The surface this antibody covers is a helix edge beside a strand face. Along the helix, the target shows a greasy ring, Phe29, next to positively charged Arg32 and Arg33, the acid Asp34, and the small polar residues Ser30 and Thr36. On the strands, Tyr84 offers an aromatic surface and Lys86 and Lys99 carry positive charge. Loop residues Thr28, Ile64 and Tyr68 fill out the edges. The target is an MqsR-family toxin from Shewanella, the toxin half of a bacterial toxin–antitoxin pair.

The binder is an antibody Fv, one heavy-chain and one light-chain variable domain. The heavy chain lies mainly over the helix; the light chain reaches from the helix to the strands. Residues are numbered sequentially along each chain shown, not by an antibody numbering scheme.

Structures and rankings alike are computed: each variant is judged by how a structure prediction model rates its interface, and nothing here is measured.

Target sequence: MVTSKRKPTYNLTSIQKALKTVKTLKMTFSARRDATDLGFDDQDVISAIQSIQAKDFYKTMPSIDPSYPYQDVYKFMYKELYIYIKFQDINGSFVVSFKEV

Starting design: VH: EVQLVESGGGLVQPGGSLRLSCVASGFTFSSDSMNWVRQAPGKGLEWLSYINRNGSFKYYADSVKGRFTISRDNAKNSMYLQMNSLRAEDTAVYYCVRDDRRIIGGSIIINSISWGQGTLVTVSS VL: DIVMTQSPLSLPVTPGEPASISCRSSQSVESFGDNYLDWYLQKPGQSPQLLIYLASNRLSGVPDRFSGSGSGTDFTLKISRVEAEDVGVYYCMQDLYGPTFGQGTRLEIK

Folding the sequences together gives this model.
Amino acid sequence: MVTSKRKPTYNLTSIQKALKTVKTLKMTFSARRDATDLGFDDQDVISAIQSIQAKDFYKTMPSIDPSYPYQDVYKFMYKELYIYIKFQDINGSFVVSFKEV
Amino acid sequence: EVQLVESGGGLVQPGGSLRLSCVASGFTFSSDSMNWVRQAPGKGLEWLSYINRNGSFKYYADSVKGRFTISRDNAKNSMYLQMNSLRAEDTAVYYCVRDDRRIIGGSIIINSISWGQGTLVTVSS
Amino acid sequence: DIVMTQSPLSLPVTPGEPASISCRSSQSVESFGDNYLDWYLQKPGQSPQLLIYLASNRLSGVPDRFSGSGSGTDFTLKISRVEAEDVGVYYCMQDLYGPTFGQGTRLEIK
């Protein structure tokens, strides 16, 4: 979709409550590969997610495949790294994608 | 000059175990991630497992999860695949695969992907 | 579970003619502007070799008659003029999720 939304699709506090433990963290293979290359284990990713504030919201994007949910993107500084993180609700579970800028 | 040499293949009965080895030379082994990929006779490629450069992240295909274990010993320039509870459908050539993927300035760069010649595992009575 | 579907599965080609291979994924393999889709060739009796990474980046040493295109769920590998040395099985592979190969396309000279 060519139109980005100006406000998040998902409630940030709900995301943070859902992703409090390693057990609930779902990441793409490429995202986990990238995080471990930065020295982040799963707990580090969770801690980064818990540090996100509403002001860090960057944009909402539709998926290229319209059958997939909208994606909320946050951009923030964490441990001196500038991070893009993406959340997408797939079947009631948040999936996290992660990239350093 | 890059070389990946698999070993440890052979004939094994169903339910048995086998340990595959991959010895690397001609590059800095500890800087690269590694994979196991197999190919059943006359069939396509099946990715099996990934291990990052220091071994802190390992990932498995569902078909082998719980039965196969990837590991590496960077001091020996070696990667391993421990295969337990083998089945007839595990019969394949097993390849060791090196990935030199890097992220530079936010861009993903791959200069090469190196494959070994493979080692044959036959699971049969 | 992501499924990678190639077509055609068999591709007989006259030397000098173009060839085109399609790869479709059951869900998008695009993330942050990158398409996590690679193309491999396995020549007869050889180990596979990478041709194209991230949908369109040709690996050094791969002839420029090979090109990749597409985004999201729909990708194409093209060979502008097929040569005898291009015979083999072509695989697409995604690694946004757990790495997954397509079933392969066998290119043959007729």

Each round tries its mutations on the working design, the best so far, which at first is the starting design.

Problem: Heavy-chain Tyr50 sits in CDR-H2. What does heavy-chain Tyr50→Asp do?

Solution: It ranks far worse, so the working design is unchanged. Tyr50 lies against target Phe29 and Arg33; with Asp, the model finds no placement it trusts, so there are no new contacts to read. A likely reason is size and polarity: a short acid cannot cover the Phe29 ring as tyrosine does, even with an arginine nearby.

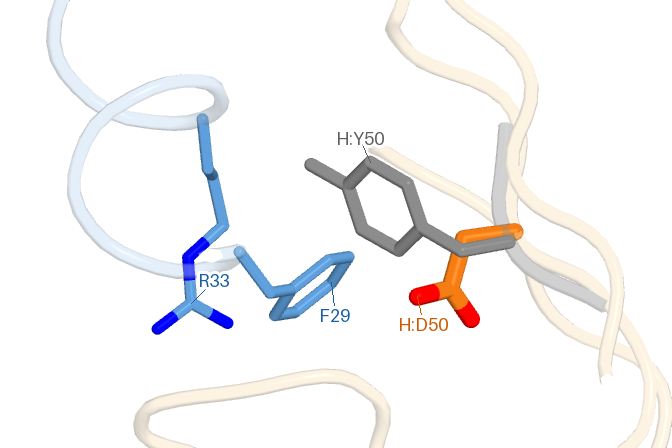
Heavy-chain Tyr50→Asp, laid onto the earlier design's pose, with the old side chain gray, the new one orange, and target Phe29 and Arg33 blue. Each close-up shows one of several predicted models, with close polar atoms joined by dashes; the discussion ignores those that don't recur across predictions.

Problem: Further along CDR-H2 is heavy-chain Phe57. How does heavy-chain Phe57→Asp compare with the working design?

Solution: The mutant ranks worse and is not kept. Phe57 spreads over target Phe29, Arg32, Arg33 and Thr36, whereas Asp57 keeps only a hydrogen bond to Thr36. Neighbouring heavy-chain Asn52 and Tyr59 pick up some packing, on Thr36 and Arg32 respectively. Losing a large nonpolar contact probably costs more than one polar contact returns.

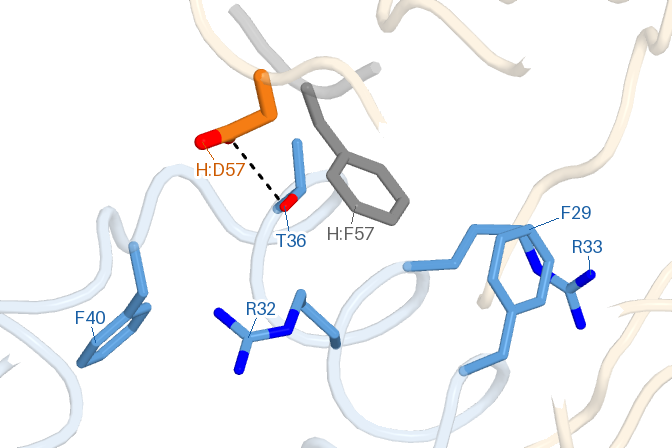
Heavy-chain Phe57→Asp, with target Phe29, Arg32, Arg33, Thr36 and Phe40.

Problem: Two light-chain residues change together, one in CDR-L1 and one in CDR-L3: light-chain Tyr36→Asn + light-chain Leu96→Phe. What is the result?

Solution: The pair ranks worse, and the working design stands. Tyr36 packs against target Ser30, while Asn36 makes only slight contact with Ser30 and Arg33. Phe96 still packs on Thr28 and keeps its backbone pairing with Phe29, but the pairing with Ser30 is gone. On the heavy chain, Phe57 loses Arg33 and Arg101 loses its salt bridge with Asp34. Asparagine's smaller side chain may leave a gap, though the round cannot say which mutation does the harm.

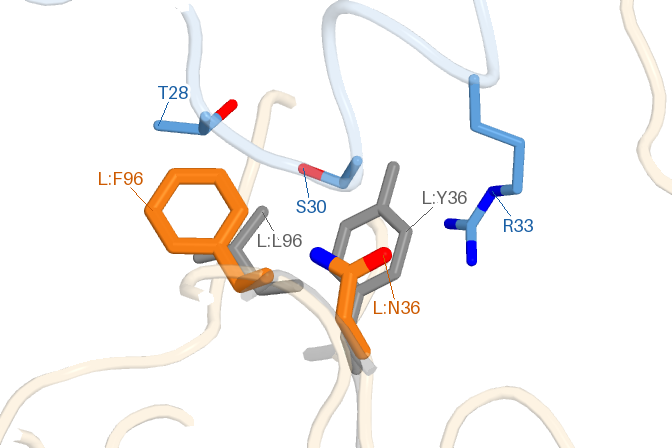
Light-chain Tyr36→Asn and Leu96→Phe, with target Thr28, Ser30 and Arg33.

Problem: Next, one mutation falls in CDR-H3 and one in CDR-L1: heavy-chain Arg101→Glu + light-chain Phe32→Trp. Where does this pair rank?

Solution: Far worse than the working design, which is retained. Arg101 forms a salt bridge with target Asp34 and also packs on Arg33, despite their like charges. Phe32 packs on the strand residues Tyr84, Lys86, Ser97 and Lys99. The double mutant yields no pose to rely on, so neither replacement can be assessed by its contacts. Reversing the charge at 101 would set an acid near Asp34, a plausible problem, but the bulkier tryptophan could equally be at fault.

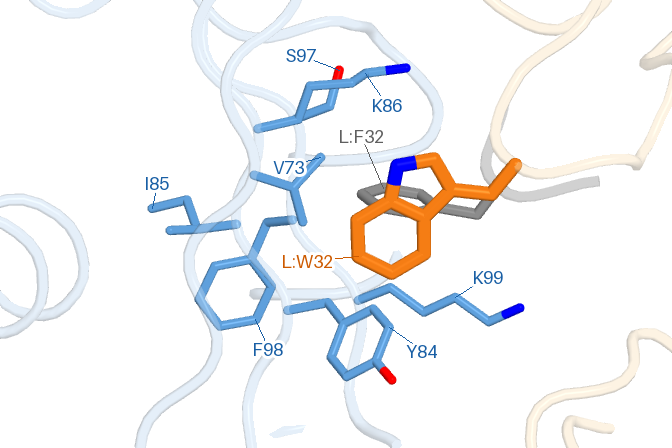
Light-chain Phe32→Trp, laid onto the earlier design's pose, with target Val73, Tyr84, Ile85, Lys86, Ser97, Phe98 and Lys99.

Problem: Light-chain Tyr36, in CDR-L1, is now changed alone. What follows from light-chain Tyr36→Gly?

Solution: This mutation ranks far worse and is dropped. The tyrosine's packing on target Ser30 has no counterpart, since glycine has no side chain and the prediction offers no dependable pose. The simplest inference is that this position needs a side chain with some reach, and glycine may also loosen the loop.

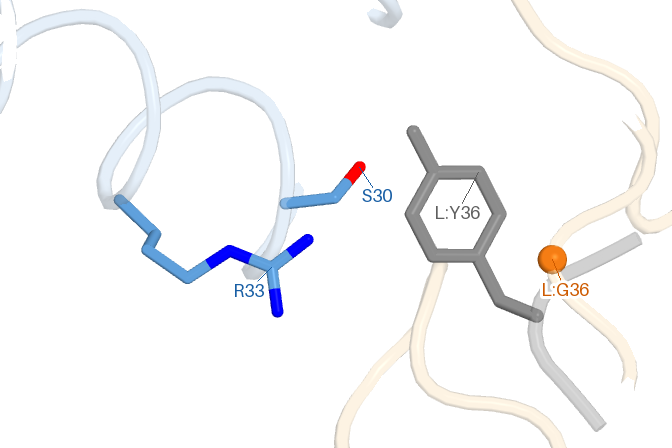
Light-chain Tyr36→Gly, with target Ser30 and Arg33.

Problem: CDR-H2 and CDR-L3 each take one change: heavy-chain Arg53→Tyr + light-chain Tyr97→Ser. How does the pair fare?

Solution: Once more the ranking is far worse, and the working design carries on. Arg53 has only a light touch on target Asp37, and Tyr97 packs on Thr28. Neither replacement can be placed with confidence. Tyrosine gives up a positive charge near an acid, and serine gives up an aromatic ring; either loss could matter, and the round does not separate them.

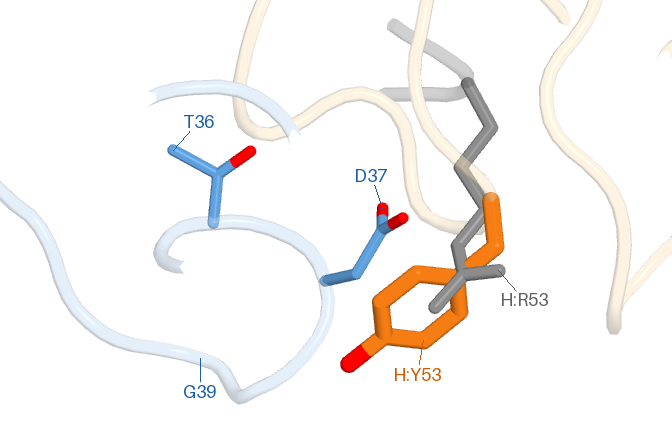
Heavy-chain Arg53→Tyr, with target Thr36, Asp37 and Gly39.

Problem: Heavy-chain Arg101 in CDR-H3 is tested on its own. What does heavy-chain Arg101→Leu do?

Solution: It ranks far worse, leaving the working design in place. Arg101 packs on target Arg33 and pairs with Asp34; the leucine variant has no trustworthy pose. Leucine keeps some bulk but carries no charge, which suggests that greasy bulk alone is not enough beside Asp34.

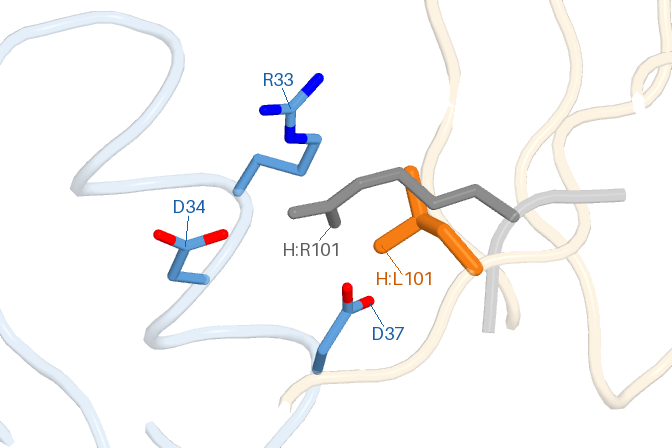
Heavy-chain Arg101→Leu, with target Arg33, Asp34 and Asp37.

Problem: Back at heavy-chain Tyr50 in CDR-H2, the replacement is now small and uncharged. How does heavy-chain Tyr50→Ser rank?

Solution: Far worse, and it is not carried forward. The tyrosine's packing on target Phe29 and Arg33 is again replaced by a complex the model cannot place reliably. Since serine has no charge, the acid of the earlier Asp variant is not needed to explain the damage; loss of the large aromatic side chain would account for both.

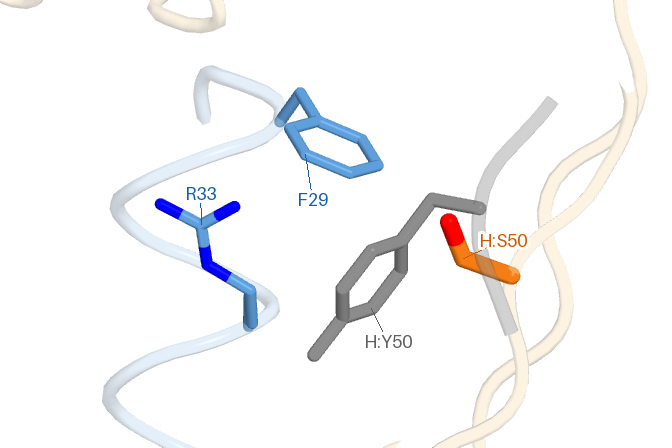
Heavy-chain Tyr50→Ser, with target Phe29 and Arg33.

Problem: One mutation in CDR-H2 joins one in CDR-L3: heavy-chain Phe57→Leu + light-chain Tyr97→Phe. What happens?

Solution: Together they rank worse, so the working design does not change. Leu57 still packs on target Arg32 and Thr36 but no longer on Phe29 or Arg33. Phe97 trades packing on Thr28 for glancing contact with Thr28 and Phe29. Heavy-chain Tyr59 gains a hydrogen bond to Arg32, while Arg101 loses its salt bridge with Asp34. Leucine's smaller surface may explain part of the drop, but the share of each mutation is unknown.

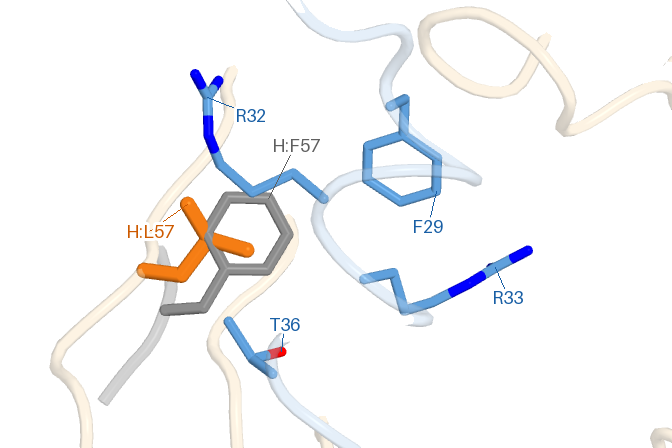
Heavy-chain Phe57→Leu, with target Phe29, Arg32, Arg33 and Thr36.

Problem: Two polar residues, one in CDR-H2 and one in CDR-L1, become aromatic: heavy-chain Asn52→Trp + light-chain Gln27→Tyr. What is the effect?

Solution: The double mutant ranks far worse and is set aside. Asn52 has a hydrogen bond to target Thr36, and Gln27 both packs on and hydrogen-bonds to Tyr68. No firm pose emerges for the mutant. Large rings may not fit where modest polar side chains sit, although this pairing cannot show which position objects.

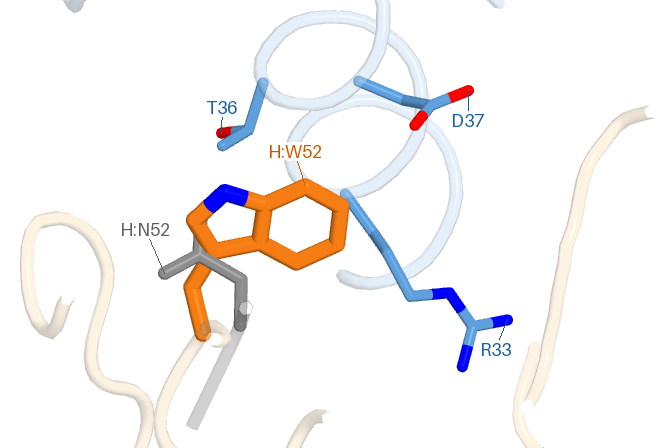
Heavy-chain Asn52→Trp, with target Arg33, Thr36 and Asp37.

Problem: Again CDR-H2 and CDR-L3 change together: heavy-chain Phe57→Met + light-chain Leu96→Thr. Better, worse or level?

Solution: Level: the pair ranks about the same, and the working design is kept. Met57 retains only the packing on target Thr36. Thr96 keeps everything Leu96 has, namely packing on Thr28 and backbone pairing with Phe29 and Ser30. Elsewhere, heavy-chain Arg53 packs on Asp37 and light-chain Glu30 bonds to the backbone of Ile64, while Arg101 loses its salt bridge with Asp34. These gains may offset the losses, with methionine still supplying nonpolar bulk.

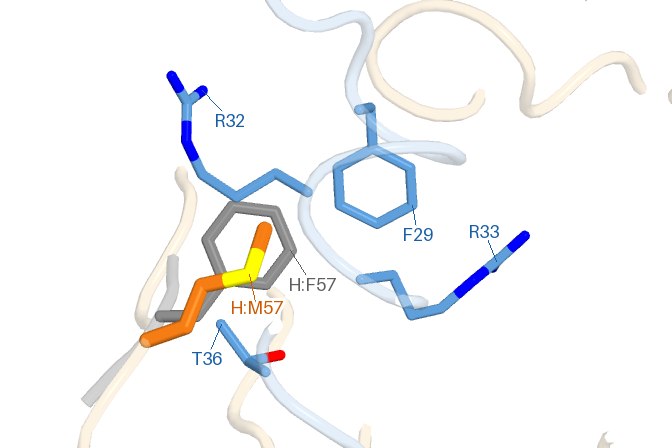
Heavy-chain Phe57→Met, with target Phe29, Arg32, Arg33 and Thr36.

Problem: Light-chain Tyr36, in CDR-L1, now receives a larger aromatic. How does light-chain Tyr36→Trp compare?

Solution: It ranks worse, and tyrosine stays. Trp36 still packs on target Ser30, so the direct contact survives. The listed losses are on the heavy chain: Phe57 no longer packs on Arg33, and Arg101 no longer pairs with Asp34. The extra bulk may disturb how the two chains settle on the helix, an inference drawn from those distant changes.

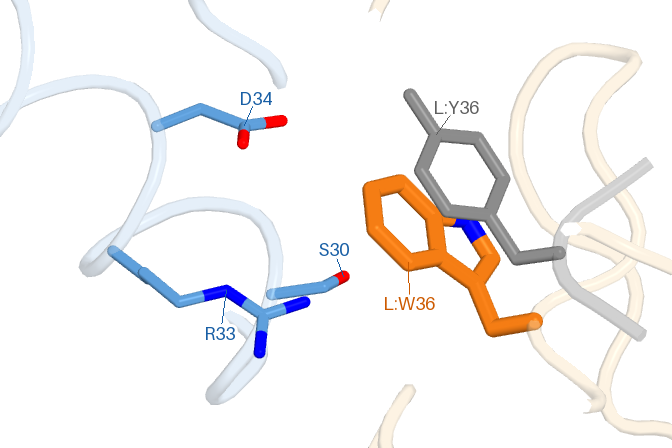
Light-chain Tyr36→Trp, with target Ser30, Arg33 and Asp34.

Problem: The light chain takes one mutation in CDR-L1 and one in CDR-L3: light-chain Ser31→Asp + light-chain Leu96→His. What does the pair do?

Solution: It ranks better and becomes the new working design. Ser31 only grazes target Lys86 and Ser97; Asp31 forms a salt bridge with Lys86 and both bonds to and packs on Ser97. His96 gives up Leu96's packing on Thr28, keeps the backbone pairing with Phe29 and Ser30, and adds hydrogen bonds to Ser30 from both its backbone and its side chain. Light-chain Tyr36 gains hydrogen bonds to Asp34 and Lys99, and heavy-chain Ile103 packs on Asp37. In exchange, light-chain Phe32 loses Lys86 and Ser97. Opposite charges at Asp31 and Lys86 offer a natural explanation, but the two mutations share the credit.

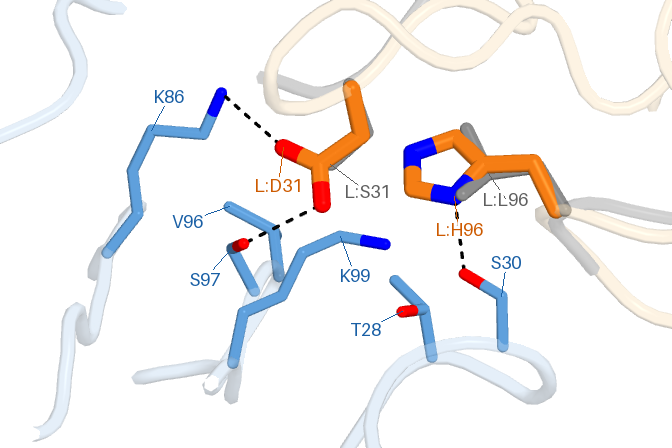
Light-chain Ser31→Asp and Leu96→His, with target Thr28, Ser30, Lys86, Val96, Ser97 and Lys99.

Problem: On this updated working design, CDR-L1 and CDR-L3 change again: light-chain Tyr36→Val + light-chain Tyr97→Gln. Where does the result fall?

Solution: Far worse, so the updated design stays. Tyr36 packs on target Ser30 and hydrogen-bonds to Asp34 and Lys99; Val36 has no steady contact with the target. Gln97 only brushes Thr28 and Phe29, where Tyr97 packs on Thr28. The whole pose shifts, and heavy-chain Arg101 loses salt bridges with Asp34 and Asp37 while Ile103 leaves Asp37. Valine is shorter and cannot hydrogen-bond through its side chain, a likely handicap, though Gln97 may contribute.

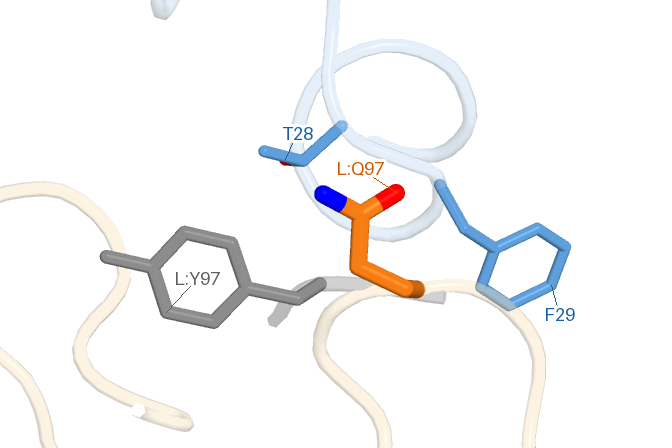
Light-chain Tyr97→Gln, with target Thr28 and Phe29.

Problem: Heavy-chain Arg101, in CDR-H3, comes up once more. What does heavy-chain Arg101→Asp do?

Solution: The mutation ranks far worse and is rejected. In the working design Arg101 packs on target Arg33 and pairs with both Asp34 and Asp37. With Asp101 the model gives no pose worth interpreting. Like charges repel, so an acid facing two acids is a reasonable explanation.

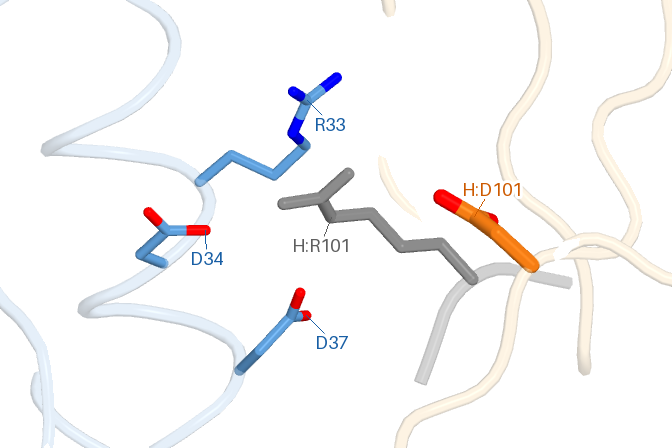
Heavy-chain Arg101→Asp, with target Arg33, Asp34 and Asp37.

Problem: CDR-L3 contains a glycine beside Tyr97. What comes of light-chain Gly98→Ile?

Solution: Little changes: it ranks about the same, and glycine is kept. Both Gly98 and Ile98 make only marginal contact with target Phe29. Heavy-chain Phe57 loses its packing on Phe29 and Arg33, yet the ranking does not fall, and the contacts do not explain why.

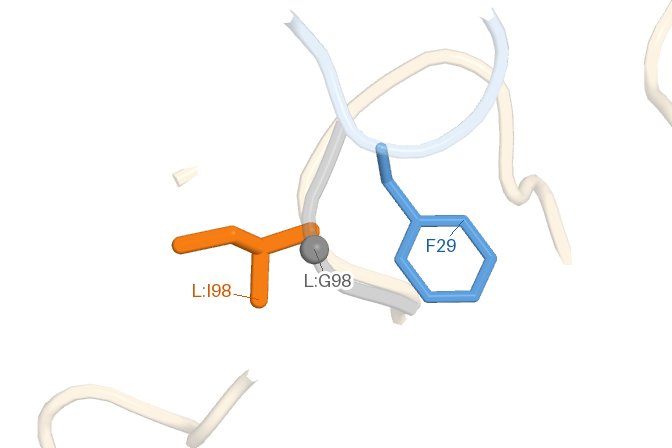
Light-chain Gly98→Ile, with target Phe29.

Problem: Light-chain Phe32, in CDR-L1, gains a hydroxyl group. How does light-chain Phe32→Tyr rank?

Solution: It ranks better and becomes the working design. Tyr32 packs on target Tyr84 and Lys99, just as Phe32 does, and no new hydrogen bond is listed for it. Heavy-chain Ile103 gains packing on Leu38, while Arg101 loses its salt bridge with Asp37. The aromatic ring is preserved, but the contacts do not clearly account for the gain.

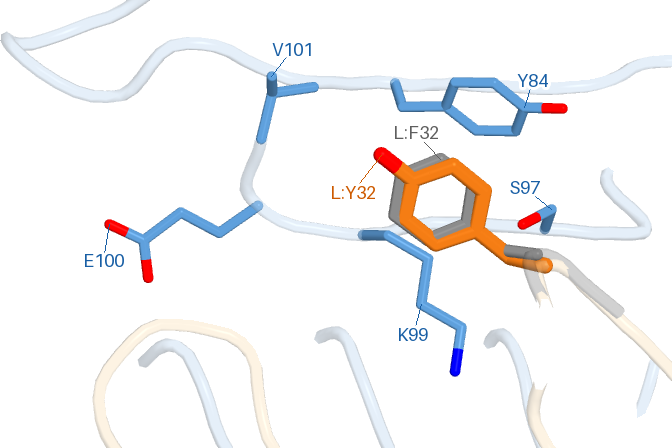
Light-chain Phe32→Tyr, with target Tyr84, Ser97, Lys99, Glu100 and Val101.

The best design overall therefore carries light-chain Ser31→Asp + Phe32→Tyr + Leu96→His. It ranks far better than the starting design, and its predicted interface is confident.

Final design: VH: EVQLVESGGGLVQPGGSLRLSCVASGFTFSSDSMNWVRQAPGKGLEWLSYINRNGSFKYYADSVKGRFTISRDNAKNSMYLQMNSLRAEDTAVYYCVRDDRRIIGGSIIINSISWGQGTLVTVSS VL: DIVMTQSPLSLPVTPGEPASISCRSSQSVEDYGDNYLDWYLQKPGQSPQLLIYLASNRLSGVPDRFSGSGSGTDFTLKISRVEAEDVGVYYCMQDHYGPTFGQGTRLEIK

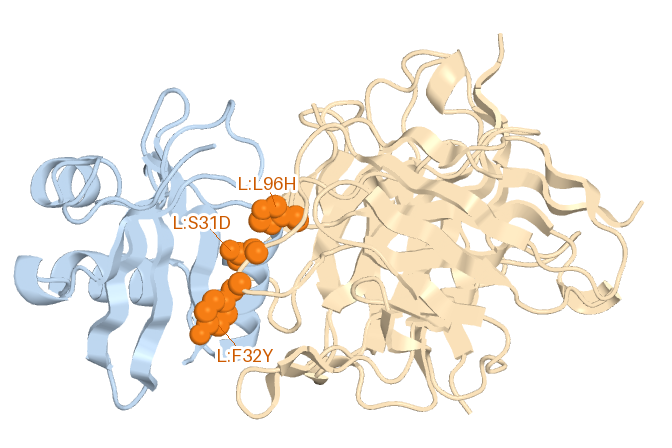
The whole final complex, with the target pale blue, the binder pale orange, and the side chains that differ from the start shown as orange spheres.

What does this target want from a binder? Over the helix, the predictions favor a large aromatic at heavy-chain 50 against target Phe29 and Arg33; both small polar replacements rank far worse. Heavy-chain 57 favors nonpolar bulk over an acid. Phenylalanine is not strictly essential there, since methionine holds level in a paired round, while leucine ranks worse in another. Heavy-chain 101 favors arginine near Asp34 and Asp37: leucine and aspartate each fail alone, and glutamate fails in a pair. Its individual salt bridges can nevertheless come and go without the ranking falling.

On the light chain, position 36 favors tyrosine. Glycine and tryptophan both rank lower alone, and asparagine and valine do so in pairs. Toward the strands, an acid at 31 suits Lys86 and a polar histidine at 96 suits Ser30, but these two are only tested together. Position 32 favors tyrosine over phenylalanine; tryptophan there is tried only alongside a harmful kind of change at 101, so its own effect stays open.

Avoid shrinking the aromatics at heavy-chain 50 and light-chain 36, and avoid placing acids opposite Asp34 and Asp37. Be cautious with changes at heavy-chain 52 and 53 and light-chain 27 and 97: none improves the ranking, but each is tried only in a pair, so the blame remains unassigned.